User: A phenylalanine sits between an arginine and a valine in a loop of my target, a thioredoxin domain-containing protein from Sporolactobacillus. What does a 64-residue minibinder need to suit the surface around it?

Target: MPDLSAATHWINQKTGREQLLGAPALIHFWSIHCSKCKKSFPVVASIREKYKGRLNVVAVHMPLSSADLDVRDVAQTAAQYALTEPMLIDNTHQIADQFSNRFVPAYYLFAPDGHLIEYHMGERGVYRIAKTIDALFHL

Starting binder: SKLLKLMKALVKKYKKKLSKEEQKELKKAMKRAEKAMKKGGKEAEEAIDDLQHMAQQMEYFLAN

Computed backbone of the complex, before any changes:
């Protein structure tokens, strides 16, 4: 699991690698004008609530143009879509580079020890990662 | 279509920089867009938008 300390801003709650270790973690990448990302948010919310206290969920906002850099706009949109998890703003793309992530939406599932279990990109990736999370918790 | 030809060219151009998973998802997106363009309407509009975003992401992150 990459270090998250390069985040330019945090929304909702600040977190880090040390706080996330010891439980599975879902880290998902989105961008404010990405319609496919927003369509996945109900599935992410369902996972977050179903495994609350057993699964860490963290959002990463990755800008795709200069129009995506305004932190207040990102925070307002996150609130509109009920993203209540800790969310980092990656306006420098340093976090994206550490993950080698270039596309949104993207979903990274980490084991409690920080090893990557599974990675998926694209709108349908949220369903695949949800299936793997359900299997981890014997559903 | 002109957009599908552009996408194929970009995937070829950046193949060495794209992961296997990225290449797989780009191929799936192109295949879905080809089918959706035959149907037209809202489904075609969404598929075109998806391909345009993927092209923007490749040019932003992979161009040197």
């Amino acid at each position: 699991m990459p270090d998250l300390s390069a985040a330019t801003h945090w929304i909702n709650q600040k977190t880090g690698r040390e706080q996330l270790l010891g439980a599975p973690a879902l880290i998902h990448f989105w961008s404010i004008h990405c319609s496919k990302c927003k369509k996945s948010f109900p599935v992410v919310a369902s996972i977050r609530e179903k495994y609350k206290g057993r699964l860490n969920v963290v959002a990463v906002h990755m800008p795709l143009s200069s129009a995506d850099l305004d932190v207040r706009d990102v925070a307002q949109t996150a609130a509109q879509y009920a993203l209540t998890e800790p969310m980092l703003i990656d306006n420098t793309h340093q976090i994206a580079d550490q993950f080698s992530n270039r596309f949104v939406p993207a979903y990274y599932l980490f084991a409690p020890d920080g090893h990557l279990i599974e990675y998926h990109m694209g709108e349908r990736g949220v369903y695949r990662i949800a299936k793997t999370i359900d299997a981890l918790f014997h559903l | 279509s002109k957009l599908l030809k552009l996408m194929k060219a970009l995937v070829k151009k950046y193949k060495k920089k794209l992961s296997k998973e990225e290449q797989k998802e780009l191929k799936k997106a192109m295949k879905r867009a080809e089918k959706a363009m035959k149907k037209g309407g809202k489904e075609a509009e969404e598929a075109i938008d998806d391909l345009q975003h993927m092209a923007q992401q490749m040019e932003y992150f992979l161009a040197n």

Expert: We can compare each variant with the parent sequence, meaning the best design so far. All structures and changes in binding here are computed predictions, with nothing measured in a lab.

User: The first round changes the binder by Lys17→Glu + Met58→Tyr. What happens?

Expert: The pair is a predicted loss. The positions lie in helices 1 and 3, but neither the starting binder nor this variant can be placed reliably on the target, so contacts offer no explanation. The parent sequence stays.

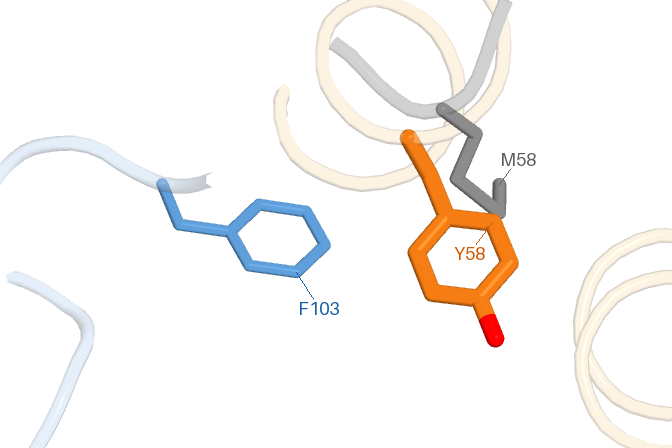
Met58→Tyr with target Phe103, showing the old side chain in gray, the new one in orange and the target in blue. The close-ups each come from a single predicted structure, whose polar contacts are dashed; the description keeps to bonds found in a majority of the models.

User: And Glu25→Gln + Gln57→Phe?

Expert: These changes, in helices 2 and 3, come out behind in the prediction and are dropped. There is still no dependable binding arrangement to interpret.

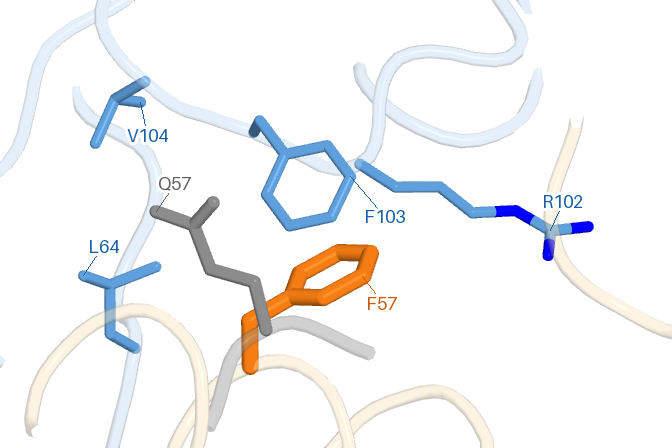
Gln57→Phe with target Leu64, Arg102, Phe103 and Val104.

User: What about Glu21→Leu + Glu22→Gln?

Expert: That is a predicted gain, and both are kept. The binder now has a defined placement. In helix 2, Leu21 rests against target Tyr119, while Gln22 contacts target Phe103 and Tyr119 and hydrogen-bonds to the backbone of target Ser100. Uncharged side chains probably suit this aromatic patch better than carboxylates, which are costly to remove from water.

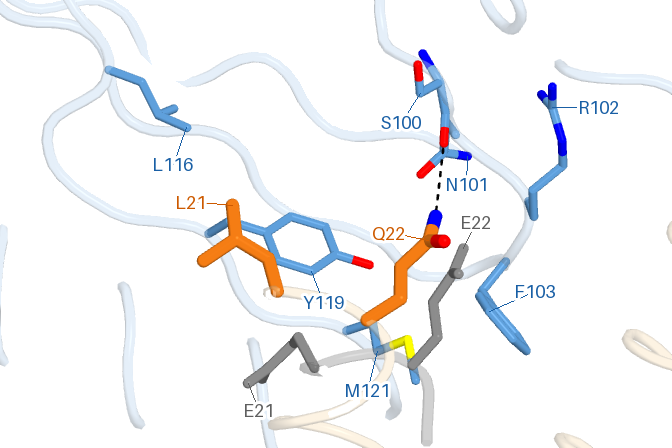
Glu21→Leu + Glu22→Gln with target residues including Ser100, Phe103 and Tyr119.

User: How does Lys28→Glu + Arg32→Tyr fare?

Expert: It comes out far ahead in the prediction and becomes the parent sequence. On helix 2, Arg32 holds a positive charge against target Arg124, whereas Tyr32 keeps the contact without the charge. Glu28, like the lysine, only grazes target Arg128. Less repulsion from these arginines is a plausible reason, though neither change is isolated. Binder Asp50 also trades a salt bridge with target Lys36 for a hydrogen bond to the backbone of target Glu123.

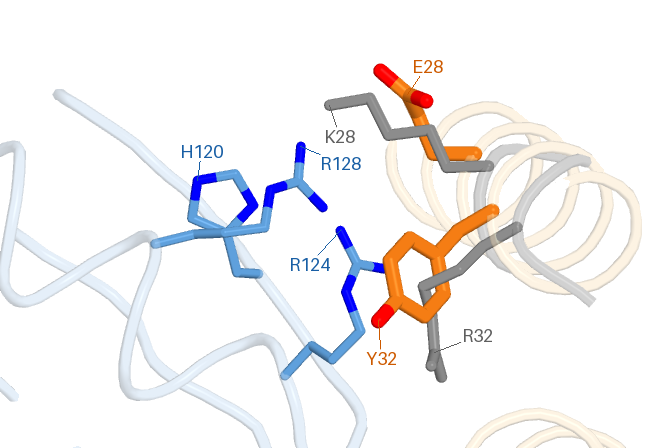
Lys28→Glu + Arg32→Tyr with target His120, Arg124 and Arg128.

User: And Glu46→Asp + Leu62→Phe, in helix 3?

Expert: The pair is expected to help and is carried forward. Phe62 lies against target Arg102 as the leucine does, perhaps offering the arginine a broader face. Binder His53 shifts from target Lys36 to Val104, and binder Met54 meets target Phe103. The charges do not explain the gain, since binder Asp46 and Lys42 now approach like charges on target Glu123 and Lys39, respectively.

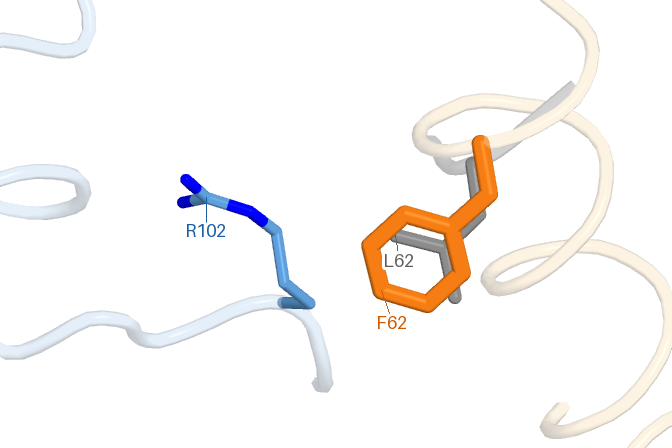
Leu62→Phe with target Arg102.

User: What does Tyr32→Arg + Tyr60→Leu do?

Expert: It is expected to hurt, so the parent sequence stands. Position 32 leaves target Arg124 and brings a positive charge near target Arg128, which probably repels it. In helix 3, Leu60 loses the tyrosine's contact with target Leu64. A new salt bridge from binder Asp46 to target Arg124 apparently cannot compensate.

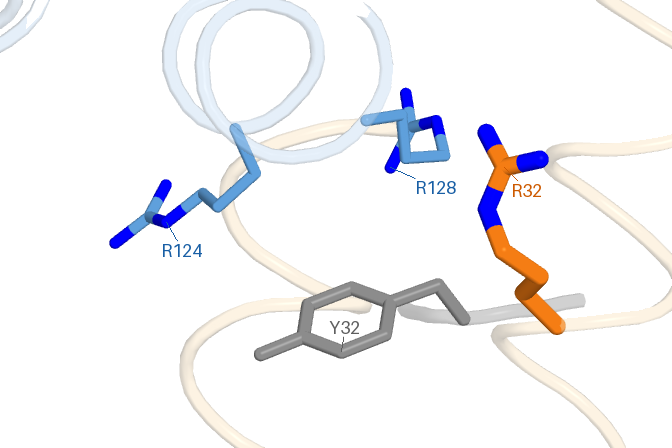
Tyr32→Arg with target Arg124 and Arg128.

User: How about Glu25→Ala + Tyr32→Phe?

Expert: This is a large predicted loss, and neither is kept. Binder Glu25 lies along the target strand from Tyr119 to Met121, hydrogen-bonds to His120 and the Met121 backbone there, and forms a salt bridge with target Arg128. Alanine retains some packing but none of those polar links, a likely cost. Phe32 also moves from target Arg124 to Arg128 and may share the blame.

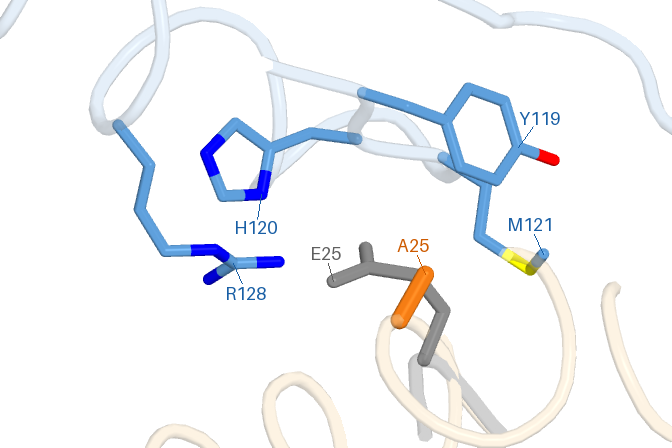
Glu25→Ala with target Tyr119, His120, Met121 and Arg128.

User: And Leu18→Arg + Leu21→Phe?

Expert: The pair is predicted to be very damaging and is discarded. In the parent sequence, Leu18 reaches from a loop to target Phe103, and Leu21 touches target Tyr119. The variant has no reliable placement. A charge beside the phenylalanine or extra bulk beside the tyrosine could be responsible.

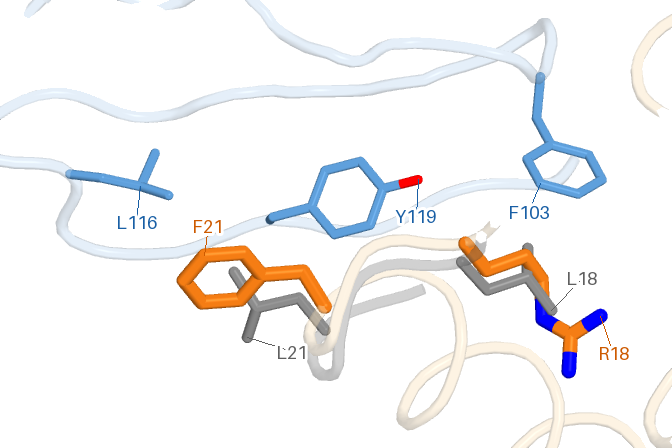
Leu18→Arg + Leu21→Phe with target Phe103, Leu116 and Tyr119.

User: What comes of Met54→Arg + Gln57→Asp?

Expert: It falls far behind in the prediction, leaving the parent sequence unchanged. Both original helix 3 residues contact target Phe103, and Gln57 also touches target Leu64 and hydrogen-bonds to the backbone of target Val104. The variant's position on the target is uncertain, but charged groups plausibly make poor neighbors for that ring.

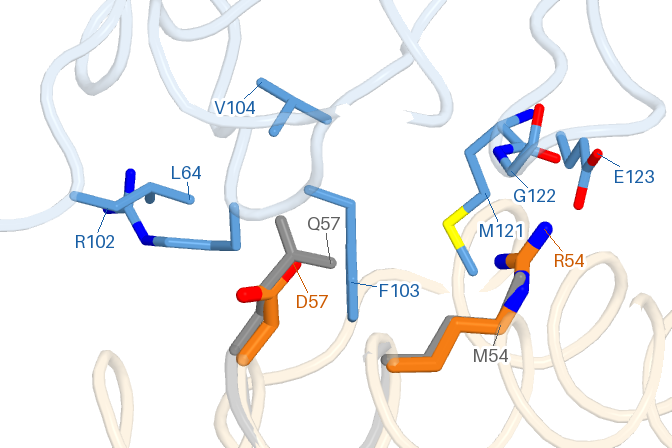
Met54→Arg + Gln57→Asp, laid onto the parent's pose, with target residues including Leu64, Phe103 and Val104.

User: And Glu28→Lys + Tyr60→Ala?

Expert: A large loss is predicted, and both are dropped. In the current parent sequence, Glu28 forms a salt bridge with target Arg128, whereas lysine merely brushes target His120. Binder Glu25 loses its own bridge to that arginine, and Ala60 no longer holds target Leu64. The result fits the idea that the target's arginines disfavor a positive neighbor.

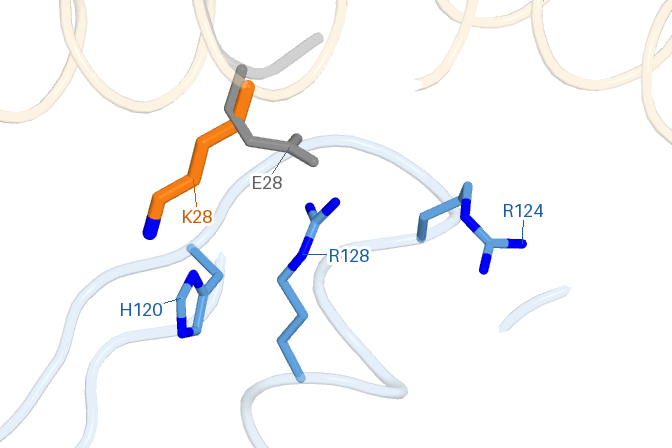
Glu28→Lys with target His120, Arg124 and Arg128.

User: What about Glu25→Lys + Asp49→Met?

Expert: This is expected to hurt badly and is not adopted. Lys25 still hydrogen-bonds to target His120, but replaces the salt bridge to target Arg128 with a like charge. In helix 3, Met49 touches target Lys36 without the aspartate's salt bridge. Both positions stay in contact, which suggests that the missing charge pairing matters.

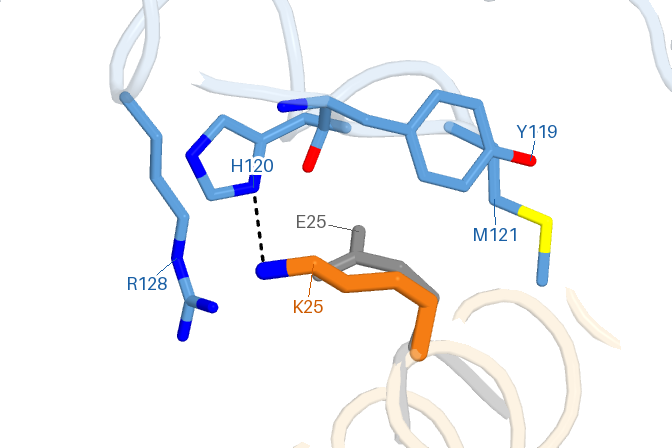
Glu25→Lys with target Tyr119, His120, Met121 and Arg128.

User: How does Ser19→Thr + Tyr60→Ile do?

Expert: It is predicted to be advantageous, and both join the parent sequence. Thr19, in the loop, just reaches target Ser100, where serine has no consistent contact. Ile60 touches target Leu64 more lightly than the tyrosine, and binder Gln57 loses its contact with that leucine. These contacts do not explain the gain.

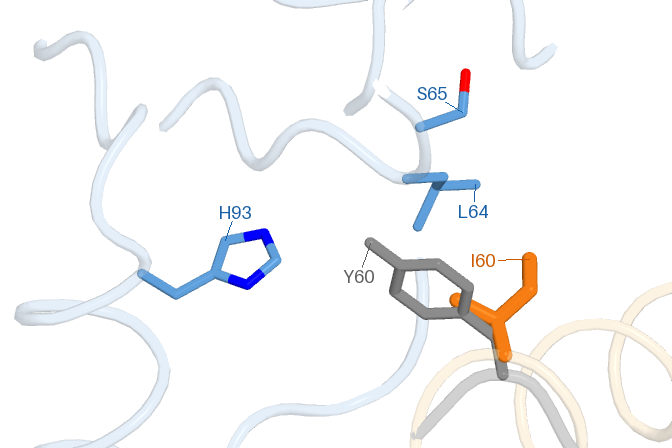
Tyr60→Ile with target Leu64, Ser65 and His93.

User: And Gln22→Ser + Glu25→Val?

Expert: The variant comes out far behind in the prediction and is set aside. It cannot be positioned with confidence. Serine may be too short to reproduce the glutamine's hydrogen bond to target Ser100, and valine has no polar side chain for target His120, Met121 or Arg128.

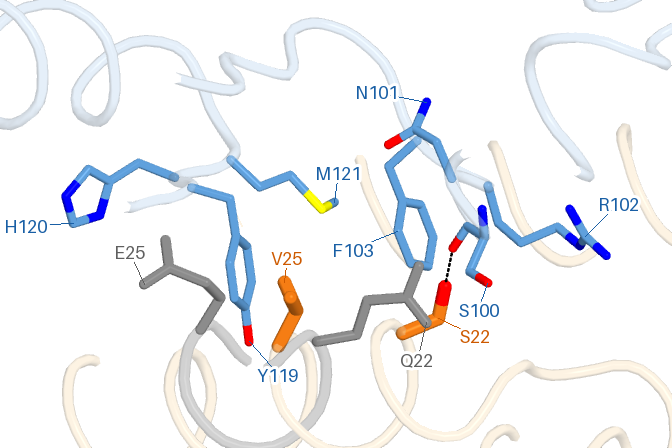
Gln22→Ser + Glu25→Val with target residues including Ser100, Phe103, Tyr119 and His120.

User: What happens with Tyr32→Gln + Phe61→Asn?

Expert: The pair is predicted to be very damaging, so both rings stay. Phe61, in helix 3, nestles among target Met62, Leu64, His93 and Arg102. Asparagine exchanges all that for a hydrogen bond to the arginine's backbone. Gln32 scarcely reaches target Arg124, and binder Glu28 loses its bridge to target Arg128. Reduced packing at either changed position could contribute.

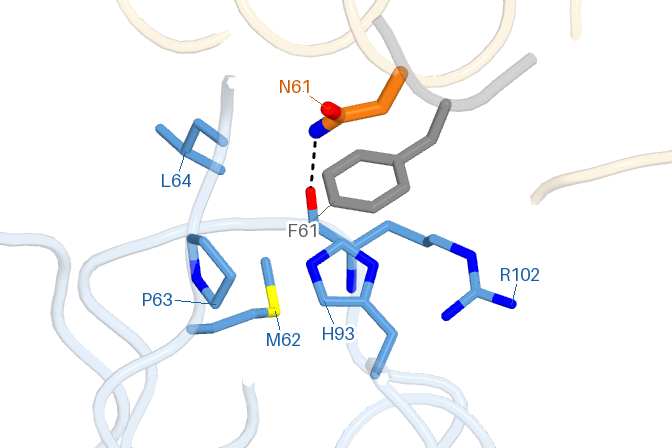
Phe61→Asn with target Met62, Pro63, Leu64, His93 and Arg102.

User: And Leu26→Phe + Glu28→Trp?

Expert: That is a large predicted loss, and the parent sequence holds. Phe26, in helix 2, touches target Phe103 and Met121 just as leucine does. Trp28 lies against target Arg124 and Arg128 but cannot make the salt bridges that glutamate now forms with both. Losing them is a likely cause, although crowding at binder position 26 is also possible.

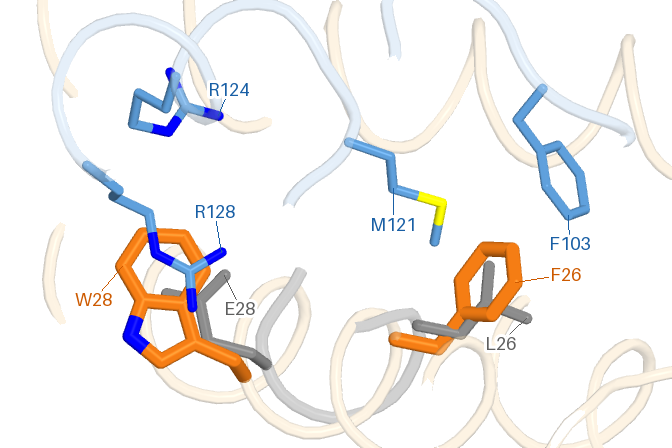
Leu26→Phe + Glu28→Trp with target Phe103, Met121, Arg124 and Arg128.

User: How about Leu21→Val + Phe62→Ala?

Expert: These are expected to hurt greatly and are not kept. Val21 still meets target Tyr119, but Ala62 gives up target Arg102, and neighboring binder Phe61 loses target His93. This hints that the end of helix 3 needs bulk, without ruling out a cost from the valine.

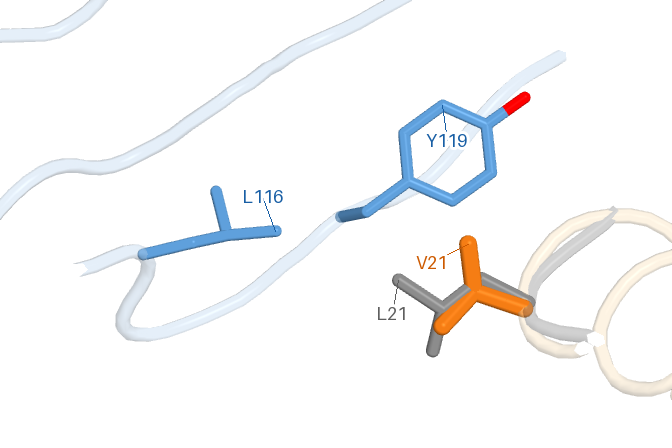
Leu21→Val with target Leu116 and Tyr119.

User: And Tyr32→Glu + Phe61→Arg?

Expert: The prediction puts it far behind, and it is dropped. Glu32 gains salt bridges with target Arg124 and Arg128, but Arg61 abandons the phenylalanine's packing and sets a positive charge near target Arg102. The disruption there probably outweighs any benefit from the bridges.

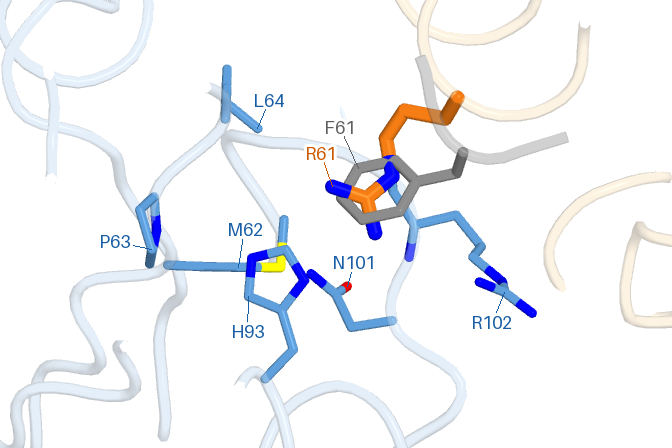
Phe61→Arg with target residues including Met62, Leu64, His93 and Arg102.

User: Which design is best overall?

Expert: The parent sequence from round twelve, which comes out far ahead of the start in the prediction and has a confidently modelled interface. It carries Ser19→Thr + Glu21→Leu + Glu22→Gln + Lys28→Glu + Arg32→Tyr + Glu46→Asp + Tyr60→Ile + Leu62→Phe.

Final binder: SKLLKLMKALVKKYKKKLTKLQQKELKEAMKYAEKAMKKGGKEAEDAIDDLQHMAQQMEIFFAN

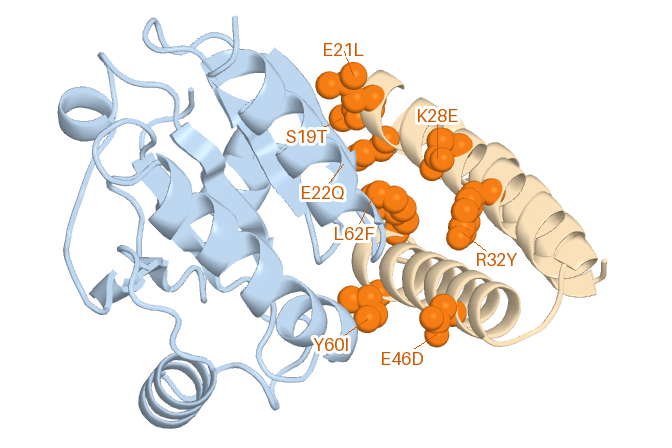
The whole final complex, with the target pale blue, the binder pale orange and side chains that differ from the start as orange spheres.

User: So what does this target want from a binder?

Expert: Because the changes come in pairs, preferences at single positions are inferences. Around target Phe103 and Tyr119, the predictions favor an uncharged surface. Binder Leu18, Leu21, Leu26 and Met58 supply nonpolar packing, while the amides Gln22 and Gln57 add hydrogen bonds to the target's loop backbone. They also favor large aromatic side chains at binder positions 61 and 62, the first among target Met62, Leu64 and His93, and both against target Arg102.

Elsewhere they favor acids facing the target's basic residues. Binder Glu25 links the target strand to Arg128, and binder Glu28 pairs with target Arg124 and Arg128, with a neutral tyrosine alongside at binder position 32. Binder Asp49 and Asp46 pair with target Lys36 and Lys39, respectively.

On the binder, the predictions argue against positive charges at 25, 28 and 32, charged replacements at 18, 54 and 57, loss of the acids at 25 and 28, and small or polar substitutes for the rings at 61 and 62.